# Minibinder mutants against a bacterial TetR-family transcriptional regulator

The target was a bacterial transcriptional regulator of the TetR family.

Target sequence: MNPAYLPVALDARDERVFDAVRELLAQQGMQMSMDAVAQHAGCSKQTLYSRYGSKQQLLRRVMQRHVGHATGAMVRALRSDDLRASLLQFATDFLEHFNQPHVGQACRLIAADASQFPEEARTLYRHGAGALTLHLAEWIETVCRSGQLRHDDPHFMAELLLSMIAGQDFDKQRFHTPHRDDAQLRRRWAEFSVDSFLRAFAPQPSPAPSTNQPRSSS

Starting minibinder: MIIERRIDEDEFEEIKDRIIDVAKEYGLDYYVDEDDDVAIIEFFFDSDDDDAAIEILAAKGKDGIITFMIVAGKMNDRVREIADRIEEAIR

Predicted complex (target, then binder):
Amino acid sequence: MNPAYLPVALDARDERVFDAVRELLAQQGMQMSMDAVAQHAGCSKQTLYSRYGSKQQLLRRVMQRHVGHATGAMVRALRSDDLRASLLQFATDFLEHFNQPHVGQACRLIAADASQFPEEARTLYRHGAGALTLHLAEWIETVCRSGQLRHDDPHFMAELLLSMIAGQDFDKQRFHTPHRDDAQLRRRWAEFSVDSFLRAFAPQPSPAPSTNQPRSSS
Amino acid sequence: MIIERRIDEDEFEEIKDRIIDVAKEYGLDYYVDEDDDVAIIEFFFDSDDDDAAIEILAAKGKDGIITFMIVAGKMNDRVREIADRIEEAIR
């Protein structure tokens, strides 16, 4: 249910609702109810349904807001002309976000209940990590067209880059195993991941006239 | 597709209106979410679809530069045509 022309600038009530959803996901996962959201945000359940349509659409909007901010930070970095700094900013922000205790707690609870709430789980993925991957692929294509990266499939490159940055952090969070709890360790991993990606997709210099490099070296 | 524009708030509002007019021209449903840092506009072929056919993200910079990103989930000739119209609206 998407209103075709809703004149919606978010206001203070929307902010309270989104905050309530984030808190309740960390406490209750997919079990959270619209009643609990309404109580936490200080509004009626009828107001939530009138404004957002459904629990699924509310979750969609919360994820879209979050991913939109992450993408916004990423695309603003294109202006720096420093690809490494741009990727490092993105990787560091990504790691800091996903190592927040409440995010890990929400991820664990959501994963535990995903089979009971398959539509909500799909929505959270599509408008979360899935959307971020699509945005990153679009950004990578632009960088490839500028010659700063070797041209390859930008969707595979985006998926690879996110996988390298995330490393084992999601699995470690789900199994309560210590991971990169220290900002310095997260920065070091971000640098390792970004530098590895940049080496893998470094632009090729013009072929040397006297050298024939066969593909069989793989 | 990524497009940078150096524009003020009035000009940005005009561009948003032109983007929304593209949705109306094609009979598409749309959704707008905006705060101080970003604006997100989504186009839907079917009001019951969970996924947008096209998403436009506008990232607002401190120096008056706004960066637009046009993203489509599935690319076909109709989506390409609409994306081209959106690009015209931004430029």

All structures and effects reported here were computed predictions, not measurements.

## 1. Asp37Glu, Thr67Tyr, Met75Lys

In the starting binder, Asp37 lay against target His69 and made a backbone hydrogen bond to Arg76, Thr67 touched target Val75, and Met75 had no lasting contact. The mutant was predicted to stabilize the complex and became the template, the design on which further mutants were built. Tyr67 covered both Val75 and Arg76, whereas Glu37 and Lys75 only grazed the target. The larger aromatic surface probably helped, although its effect was not isolated.

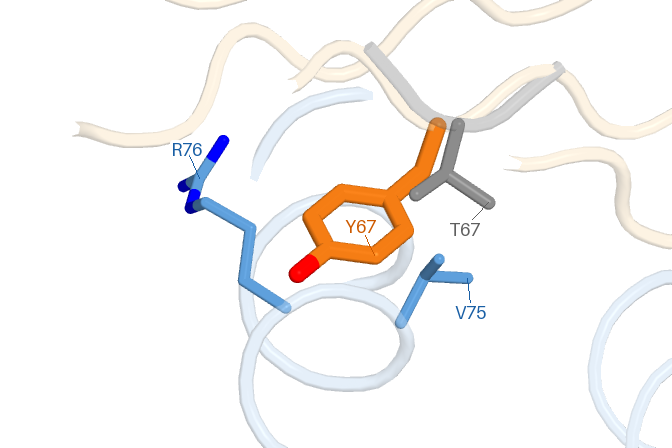
Thr67Tyr beside target Val75 and Arg76, with the old side chain gray, the new one orange and target residues blue. In every panel, a dashed line is a polar contact in that particular model; some don't hold up in repeat predictions, and the text doesn't count them.

## 2. Val32Glu, Glu37Ala, Phe44Ile

Binder Val32 rested on target Pro7 and Phe44 on target Arg60, while Glu37 brushed target His69 and Arg76. Predicted affinity was much lower, and the template was kept. None of the new residues held a contact, and the binder shifted, losing interactions that included the salt bridge from its Asp35 to target Arg65. The lost packing may have helped position the whole sheet.

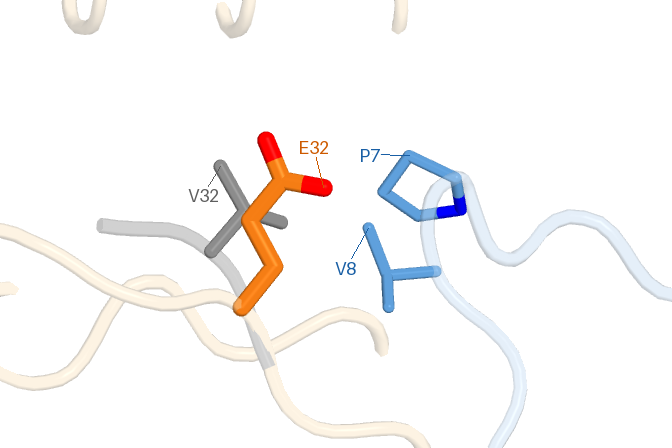
Val32Glu near target Pro7 and Val8.

## 3. Glu37Asp, Phe44Val, Lys60Arg, Met69Glu

Binder Met69 sat among target Thr71, His135 and Glu138, and Phe44 against target Arg60. Binder Lys60 had a backbone hydrogen bond to target Arg76, which Glu37 grazed. The set was predicted to be strongly deleterious. The binder could not be placed reliably, so its new contacts were unknown. Exchanging methionine for an acid beside Glu138 plausibly replaced packing with repulsion.

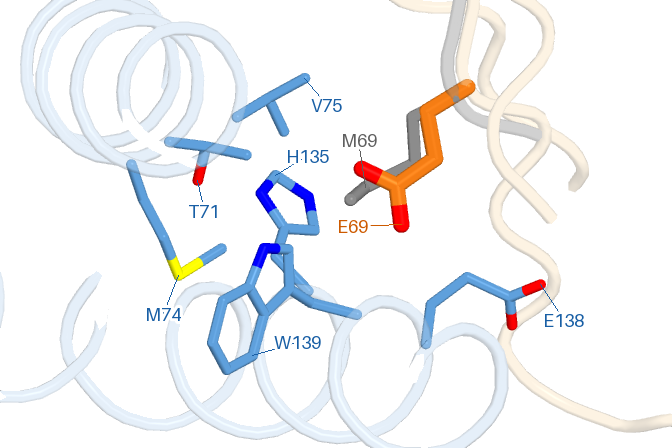
Met69Glu laid onto the template's pose, with target Thr71, His135, Glu138 and Trp139.

## 4. Tyr31Val, Phe44Arg, Met69Asn, Ile70Asn

Binder Tyr31 touched and hydrogen-bonded to target Arg61, Phe44 leaned on target Arg60, and Met69 contacted target Thr71, His135 and Glu138, the last also grazed by Ile70. These mutations were expected to hurt badly. Val31 lost contact, Arg44 put a positive charge near Arg60, and Asn69 made only a hydrogen bond to His135. Repulsion and reduced packing probably both contributed.

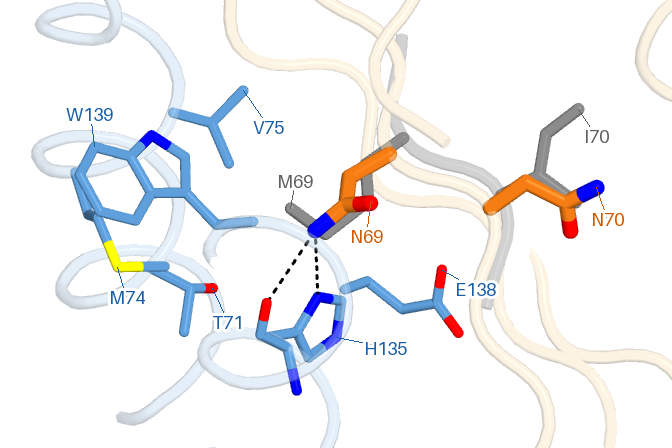
Met69Asn and Ile70Asn facing target Thr71, His135, Glu138 and Trp139.

## 5. Glu34Asp, Leu57Met, Ala59Leu, Lys75Phe

Binder Leu57 lay over target Gly68 and Thr71, and Ala59 over target Gly72. Binder Glu34 had no regular partner, and Lys75 brushed target Glu138. The mutant was predicted to destabilize the complex. Yet Met57 also reached target His135, Leu59 added target Thr71 and Val75, and Asp34 and Phe75 made glancing contacts. The contacts did not explain the loss, though extra bulk may fit poorly where glycines let the target helix approach closely.

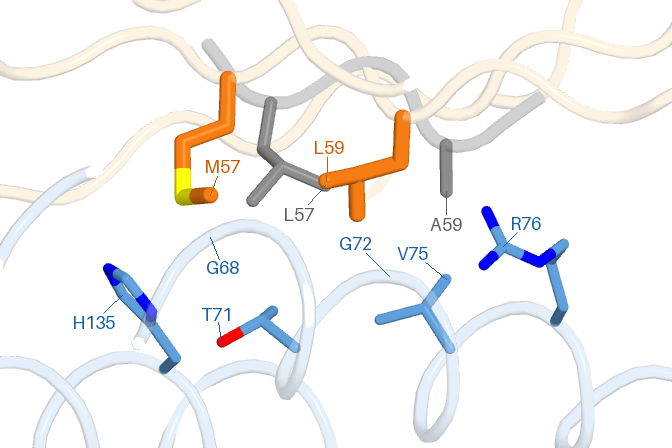
Leu57Met and Ala59Leu over target Gly68, Thr71, Gly72, Val75 and His135.

## 6. Asp36Pro, Phe45Asp, Tyr67Thr, Arg78Leu

Of these binder residues, only Tyr67 consistently touched the target, at Val75 and Arg76. The combination was predicted to be harmful. Thr67 reached Val75 alone, and binder Lys60 lost its backbone bond to Arg76, although binder Glu4 and Asp63 gained contacts with target Arg79. This supported a role for the tyrosine, but the other mutations could have acted through the binder's fold.

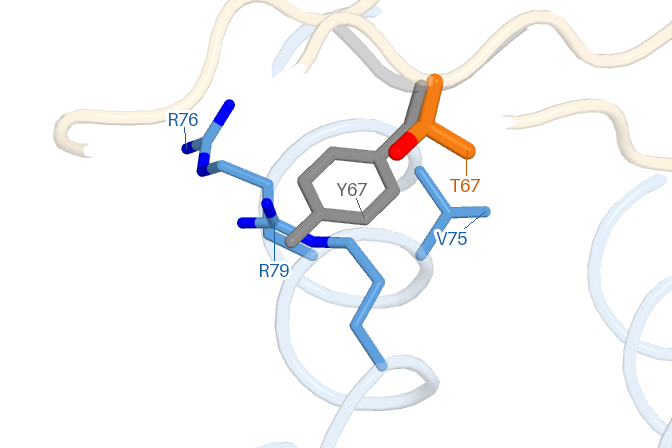
Tyr67Thr with target Val75, Arg76 and Arg79.

## 7. Asp35Glu, Glu55Ser, Lys75Tyr

Binder Asp35 formed a salt bridge with target Arg65 and a hydrogen bond to His69, despite lying near the target's acidic Glu15. Binder Glu55 hydrogen-bonded to target His135, and Lys75 grazed target Glu138. Predicted affinity was far lower, and no dependable binding mode emerged. Glutamate kept the charge at position 35, so its extra length may have mattered, as may the shortening of residue 55.

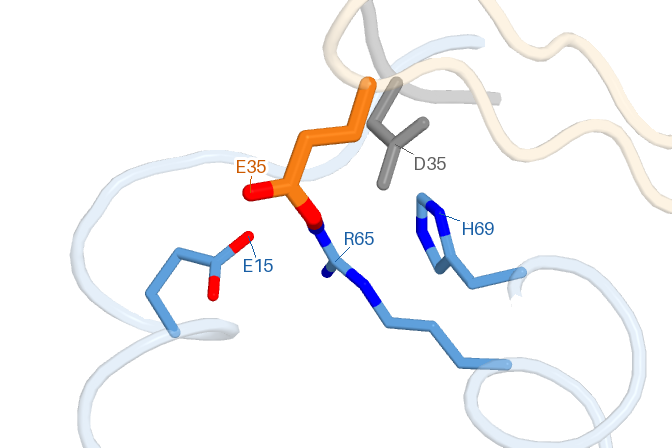
Asp35Glu among target Glu15, Arg65 and His69.

## 8. Asp35Tyr, Glu37Asp, Asp50Lys

In the binder's loops, Asp35 held target Arg65 and His69, Glu37 brushed target His69 and Arg76, and Asp50 made hydrogen bonds to target Gln57 and Arg60. The mutant was predicted to destabilize the complex severely, and its placement was uncertain. Removing one acid and reversing the charge of another probably suited this arginine-rich surface poorly.

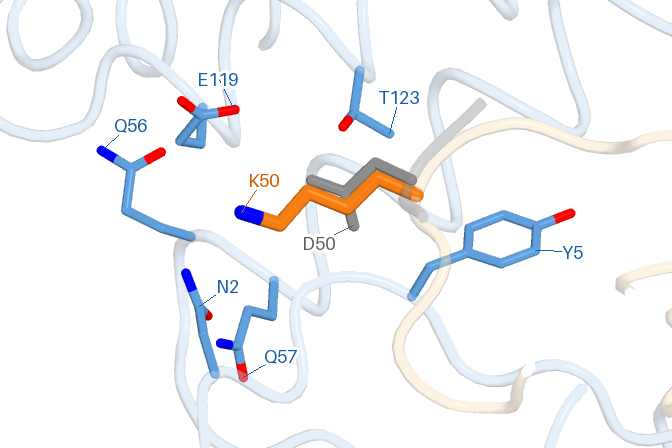
Asp50Lys near target Gln56, Gln57, Glu119 and Thr123.

## 9. Asp29Tyr, Glu42Asp, Phe44Tyr, Ser47Pro

Binder Glu42 formed a salt bridge with target Arg60 and a hydrogen bond to Gln64, and Phe44 also touched Arg60. Binder Asp29 had no stable partner, and Ser47 skimmed target Tyr5. The set was predicted to be neutral and was not adopted. Asp42 kept only the Gln64 bond, but Tyr44 added a hydrogen bond to Arg60, Tyr29 met target Pro3, and binder Asp50 paired with target Arg126. Gains and losses may have cancelled.

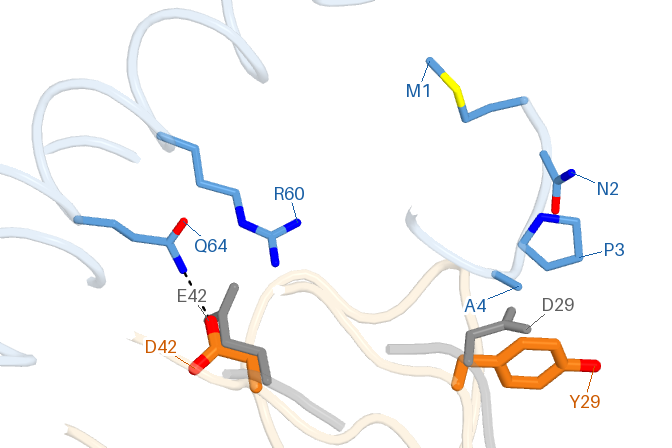
Asp29Tyr and Glu42Asp with target Pro3, Arg60 and Gln64.

## 10. Tyr31Lys, Asp35Ser, Val38Ala, Ala52Met

Binder Tyr31 engaged target Arg61, Asp35 held target Arg65 and His69, and Val38 covered target Gly68 and His69; Ala52 had no persistent contact. The mutations were predicted to be very harmful, with no trustworthy pose to inspect. Likely causes included a lysine near Arg61, removal of the acid facing Arg65, and thinner packing at position 38.

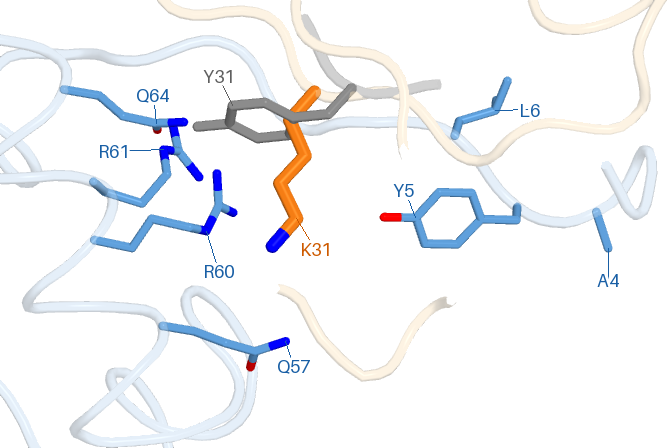
Tyr31Lys near target Leu6, Arg60, Arg61 and Gln64.

## 11. Ile7Leu, Glu42Asp, Ile66Val, Gly73Lys

Only binder Glu42 had regular partners, target Arg60 and Gln64. Predicted affinity was higher, and all four mutations entered the template. Asp42 retained both the salt bridge and the hydrogen bond, Lys73 lay against target Leu134, and binder Asp50 gained a salt bridge to target Arg126. Because Glu42Asp and the Arg126 bridge also appeared in neutral mutant 9, the difference may have come from lysine's long aliphatic stem meeting Leu134, or from preserving the Arg60 pairing.

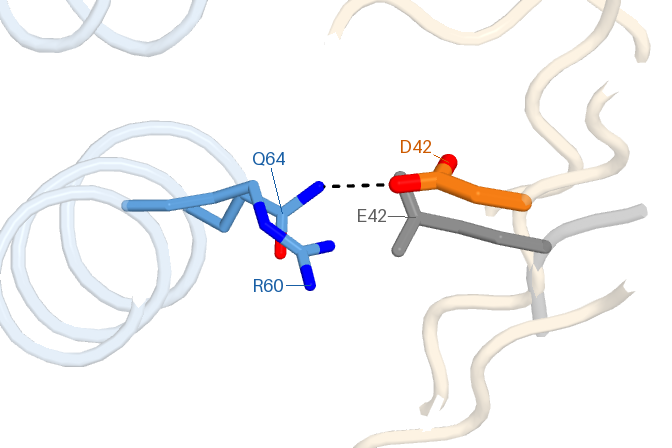
Glu42Asp facing target Arg60 and Gln64.

## 12. Glu9Lys, Asp17Asn, Val38Ile

Binder Val38 sat on target Gly68 and His69, while Glu9 and Asp17, in the binder's first helix, did not engage the target. The mutant was predicted to be harmless but no improvement, so the template stayed. Ile38 kept the same partners, and binder Glu37 gained a hydrogen bond to His69. The site apparently had room for one more carbon.

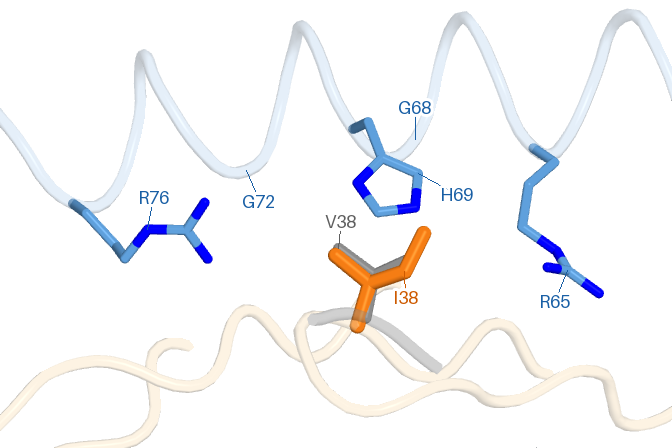
Val38Ile against target Gly68 and His69.

## 13. Arg6Pro, Glu25Asp, Val38Ile

Binder Arg6 lay near the like-charged target Arg79, Glu25 had no lasting contact, and Val38 covered target Gly68 and His69. Predicted affinity was essentially unchanged, and the mutations were not kept. Ile38 packed as before, and Pro6 removed the charge conflict. Binder Asp63 paired with Arg79 and Glu37 bonded to His69, but binder Val71 lost target Glu138, perhaps offsetting those gains.

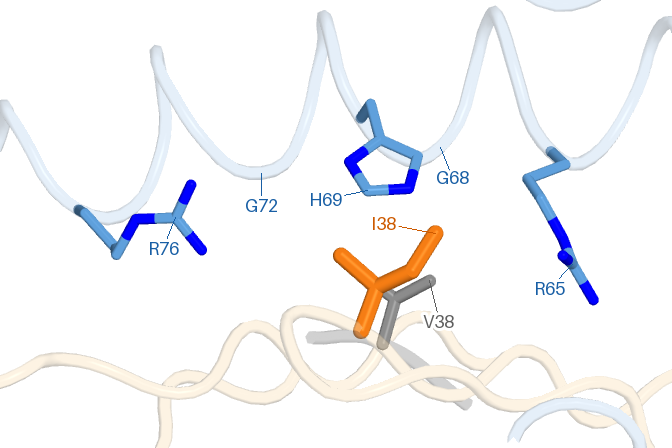
Val38Ile with target Arg65, Gly68, His69 and Gly72.

## 14. Tyr30Ala, Glu37Arg, Asp42Thr

Binder Tyr30 grazed target Pro3, Glu37 contacted target His69 and Arg76, and Asp42 bonded to target Arg60 and Gln64. This combination was predicted to be highly deleterious. Arg37 kept only the backbone bond to Arg76, Thr42 just brushed Gln64, and Ala30 skimmed target Ala4. Binder Ile40, Asp50 and Lys60 also lost interactions. Removing two acids and adding a positive charge probably weakened attraction to the target's arginines.

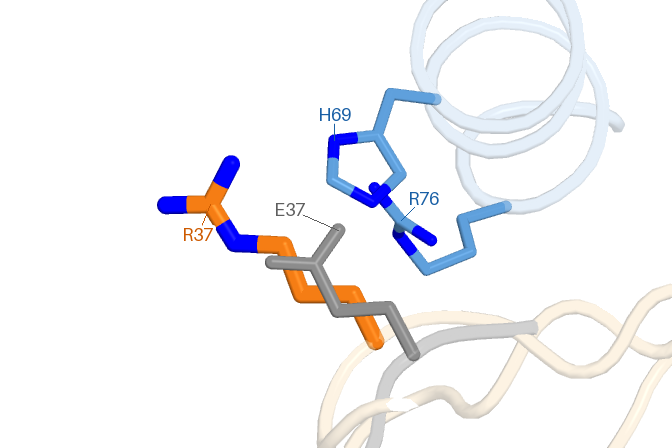
Glu37Arg beside target His69 and Arg76.

## 15. Glu34Phe, Val38Gln, Tyr67Glu

Binder Glu34 skimmed the target's N-terminal loop and Arg65, Val38 rested on target Gly68 and His69, and Tyr67 spanned target Val75, Arg76 and Arg79. The mutant was expected to hurt binding greatly. New bonds did form, from Phe34's backbone to target Leu10, from Gln38 to the target helix backbone, and from Glu67 to Arg79. However, binder Asp33, Asp35 and Lys60 lost bonds to target Arg65, His69 and Arg76, respectively. The new interactions apparently could not replace that network and the tyrosine's packing.

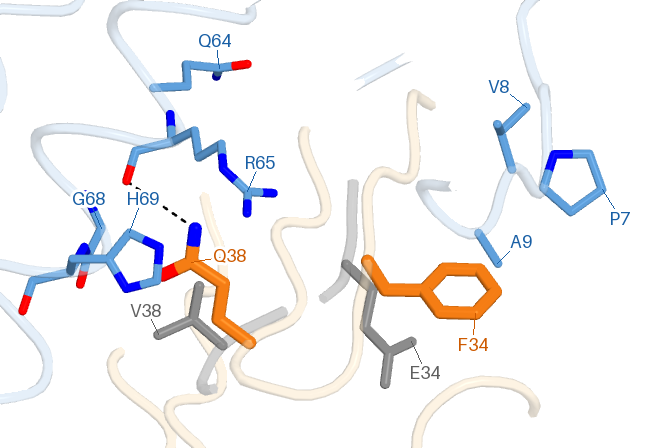
Val38Gln and Glu34Phe with target Val8, Ala9, Arg65, Gly68 and His69.

## 16. Tyr30Val, Val32Leu, Glu34Trp, Asp50Gln

Binder Tyr30, Val32 and Glu34 lightly touched the target's N-terminal loop, while Asp50 formed a salt bridge with target Arg126 and hydrogen bonds to Gln56, Thr123 and His127. Predicted affinity was lower. Leu32 and Trp34 packed more firmly against the loop, but Gln50 kept only the backbone bond to His127, and binder Asp33 lost its bridge to target Arg65. The polar contacts seemed worth more than the added packing.

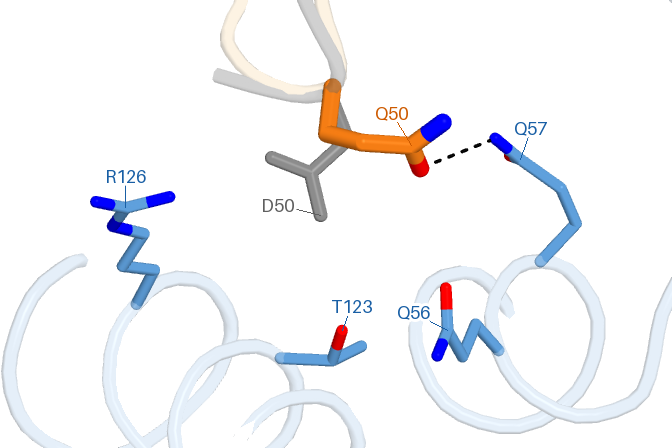
Asp50Gln among target Gln56, Gln57, Thr123 and Arg126.

## 17. Tyr31Met, Glu37Gln, Leu57Ser

Binder Tyr31 touched target Leu6, Glu37 met target His69 and Arg76, and Leu57 covered target Gly68 and Thr71. The mutations were predicted to destabilize the complex markedly. Met31 moved to target Tyr5, Arg60 and Arg61, Gln37 kept only His69, and Ser57 merely grazed target His135. Binder Asp50 also lost its bridge to target Arg126. Missing hydrophobic packing at position 57 was one plausible cause.

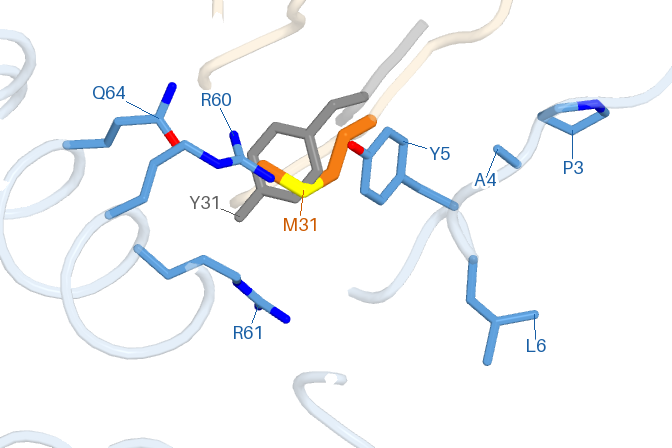
Tyr31Met near target Tyr5, Leu6, Arg60 and Arg61.

## 18. Ile20His, Asp42Asn, Glu55Arg, Ala59Asp

Binder Asp42 bonded to target Arg60 and Gln64, Glu55 bonded to target His135, and Ala59 lay on target Gly72; Ile20 did not engage the target. Predicted affinity was much lower, and the binder's position could not be resolved with confidence. Neutralizing residue 42, reversing the charge at 55 and crowding an acid against Gly72 could each have contributed.

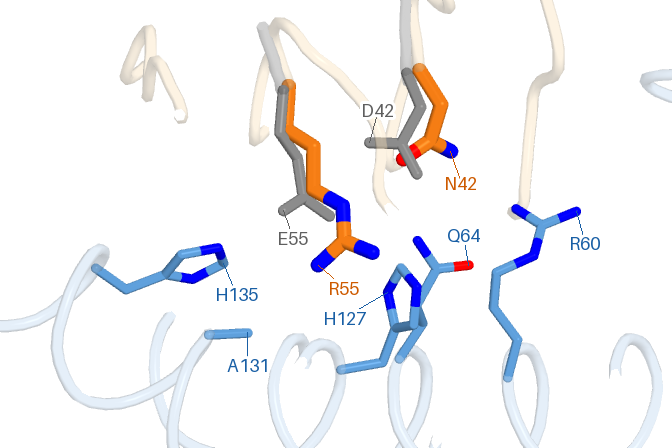
Glu55Arg and Asp42Asn laid onto the template's pose, with target Arg60, Gln64 and His135.

## Final design and what the predictions favored

The best design was mutant 11, with higher predicted affinity than the start and a confidently modelled interface. It carried Ile7Leu, Asp37Glu, Glu42Asp, Ile66Val, Thr67Tyr, Gly73Lys and Met75Lys.

Final sequence: MIIERRLDEDEFEEIKDRIIDVAKEYGLDYYVDEDDEVAIIDFFFDSDDDDAAIEILAAKGKDGIVYFMIVAKKKNDRVREIADRIEEAIR

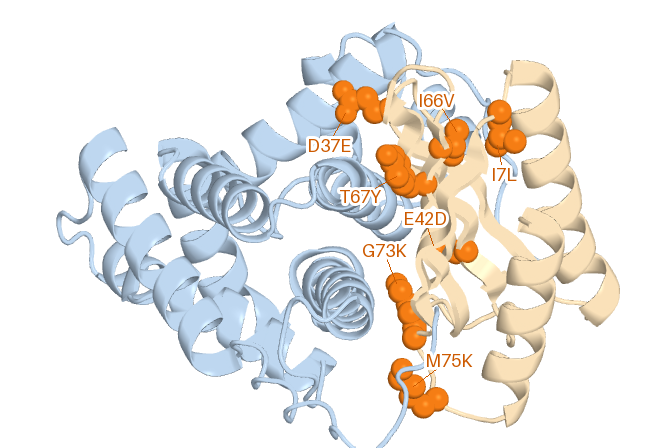
The final complex, with the target pale blue, the binder pale orange and side chains that differ from the start as orange spheres.

Since every mutant combined several changes, preferences at single positions remained inferences. The predictions favored a binder sheet laying closely fitted, largely nonpolar side chains on the target's helices: valine or isoleucine at 38 over target Gly68 and His69, Leu57 over target Gly68 and Thr71, a small Ala59 over target Gly72, aromatic Tyr67 across target Val75, Arg76 and Arg79, and Met69 between target Thr71 and His135. Lys73 on target Leu134 possibly extended this patch, and aromatic residues at binder positions 31 and 44 seemed worth keeping.

Around that patch, the predictions favored binder acids facing target arginines: Asp35 at Arg65, aspartate or glutamate at 42 opposite Arg60, and Asp50 at Arg126. Binder Glu55 added a hydrogen bond to target His135. They disfavored removing these acids, adding positive charge near the arginines, putting polar residues in the central patch, enlarging residue 59, and gaining new contacts at the expense of the established polar network.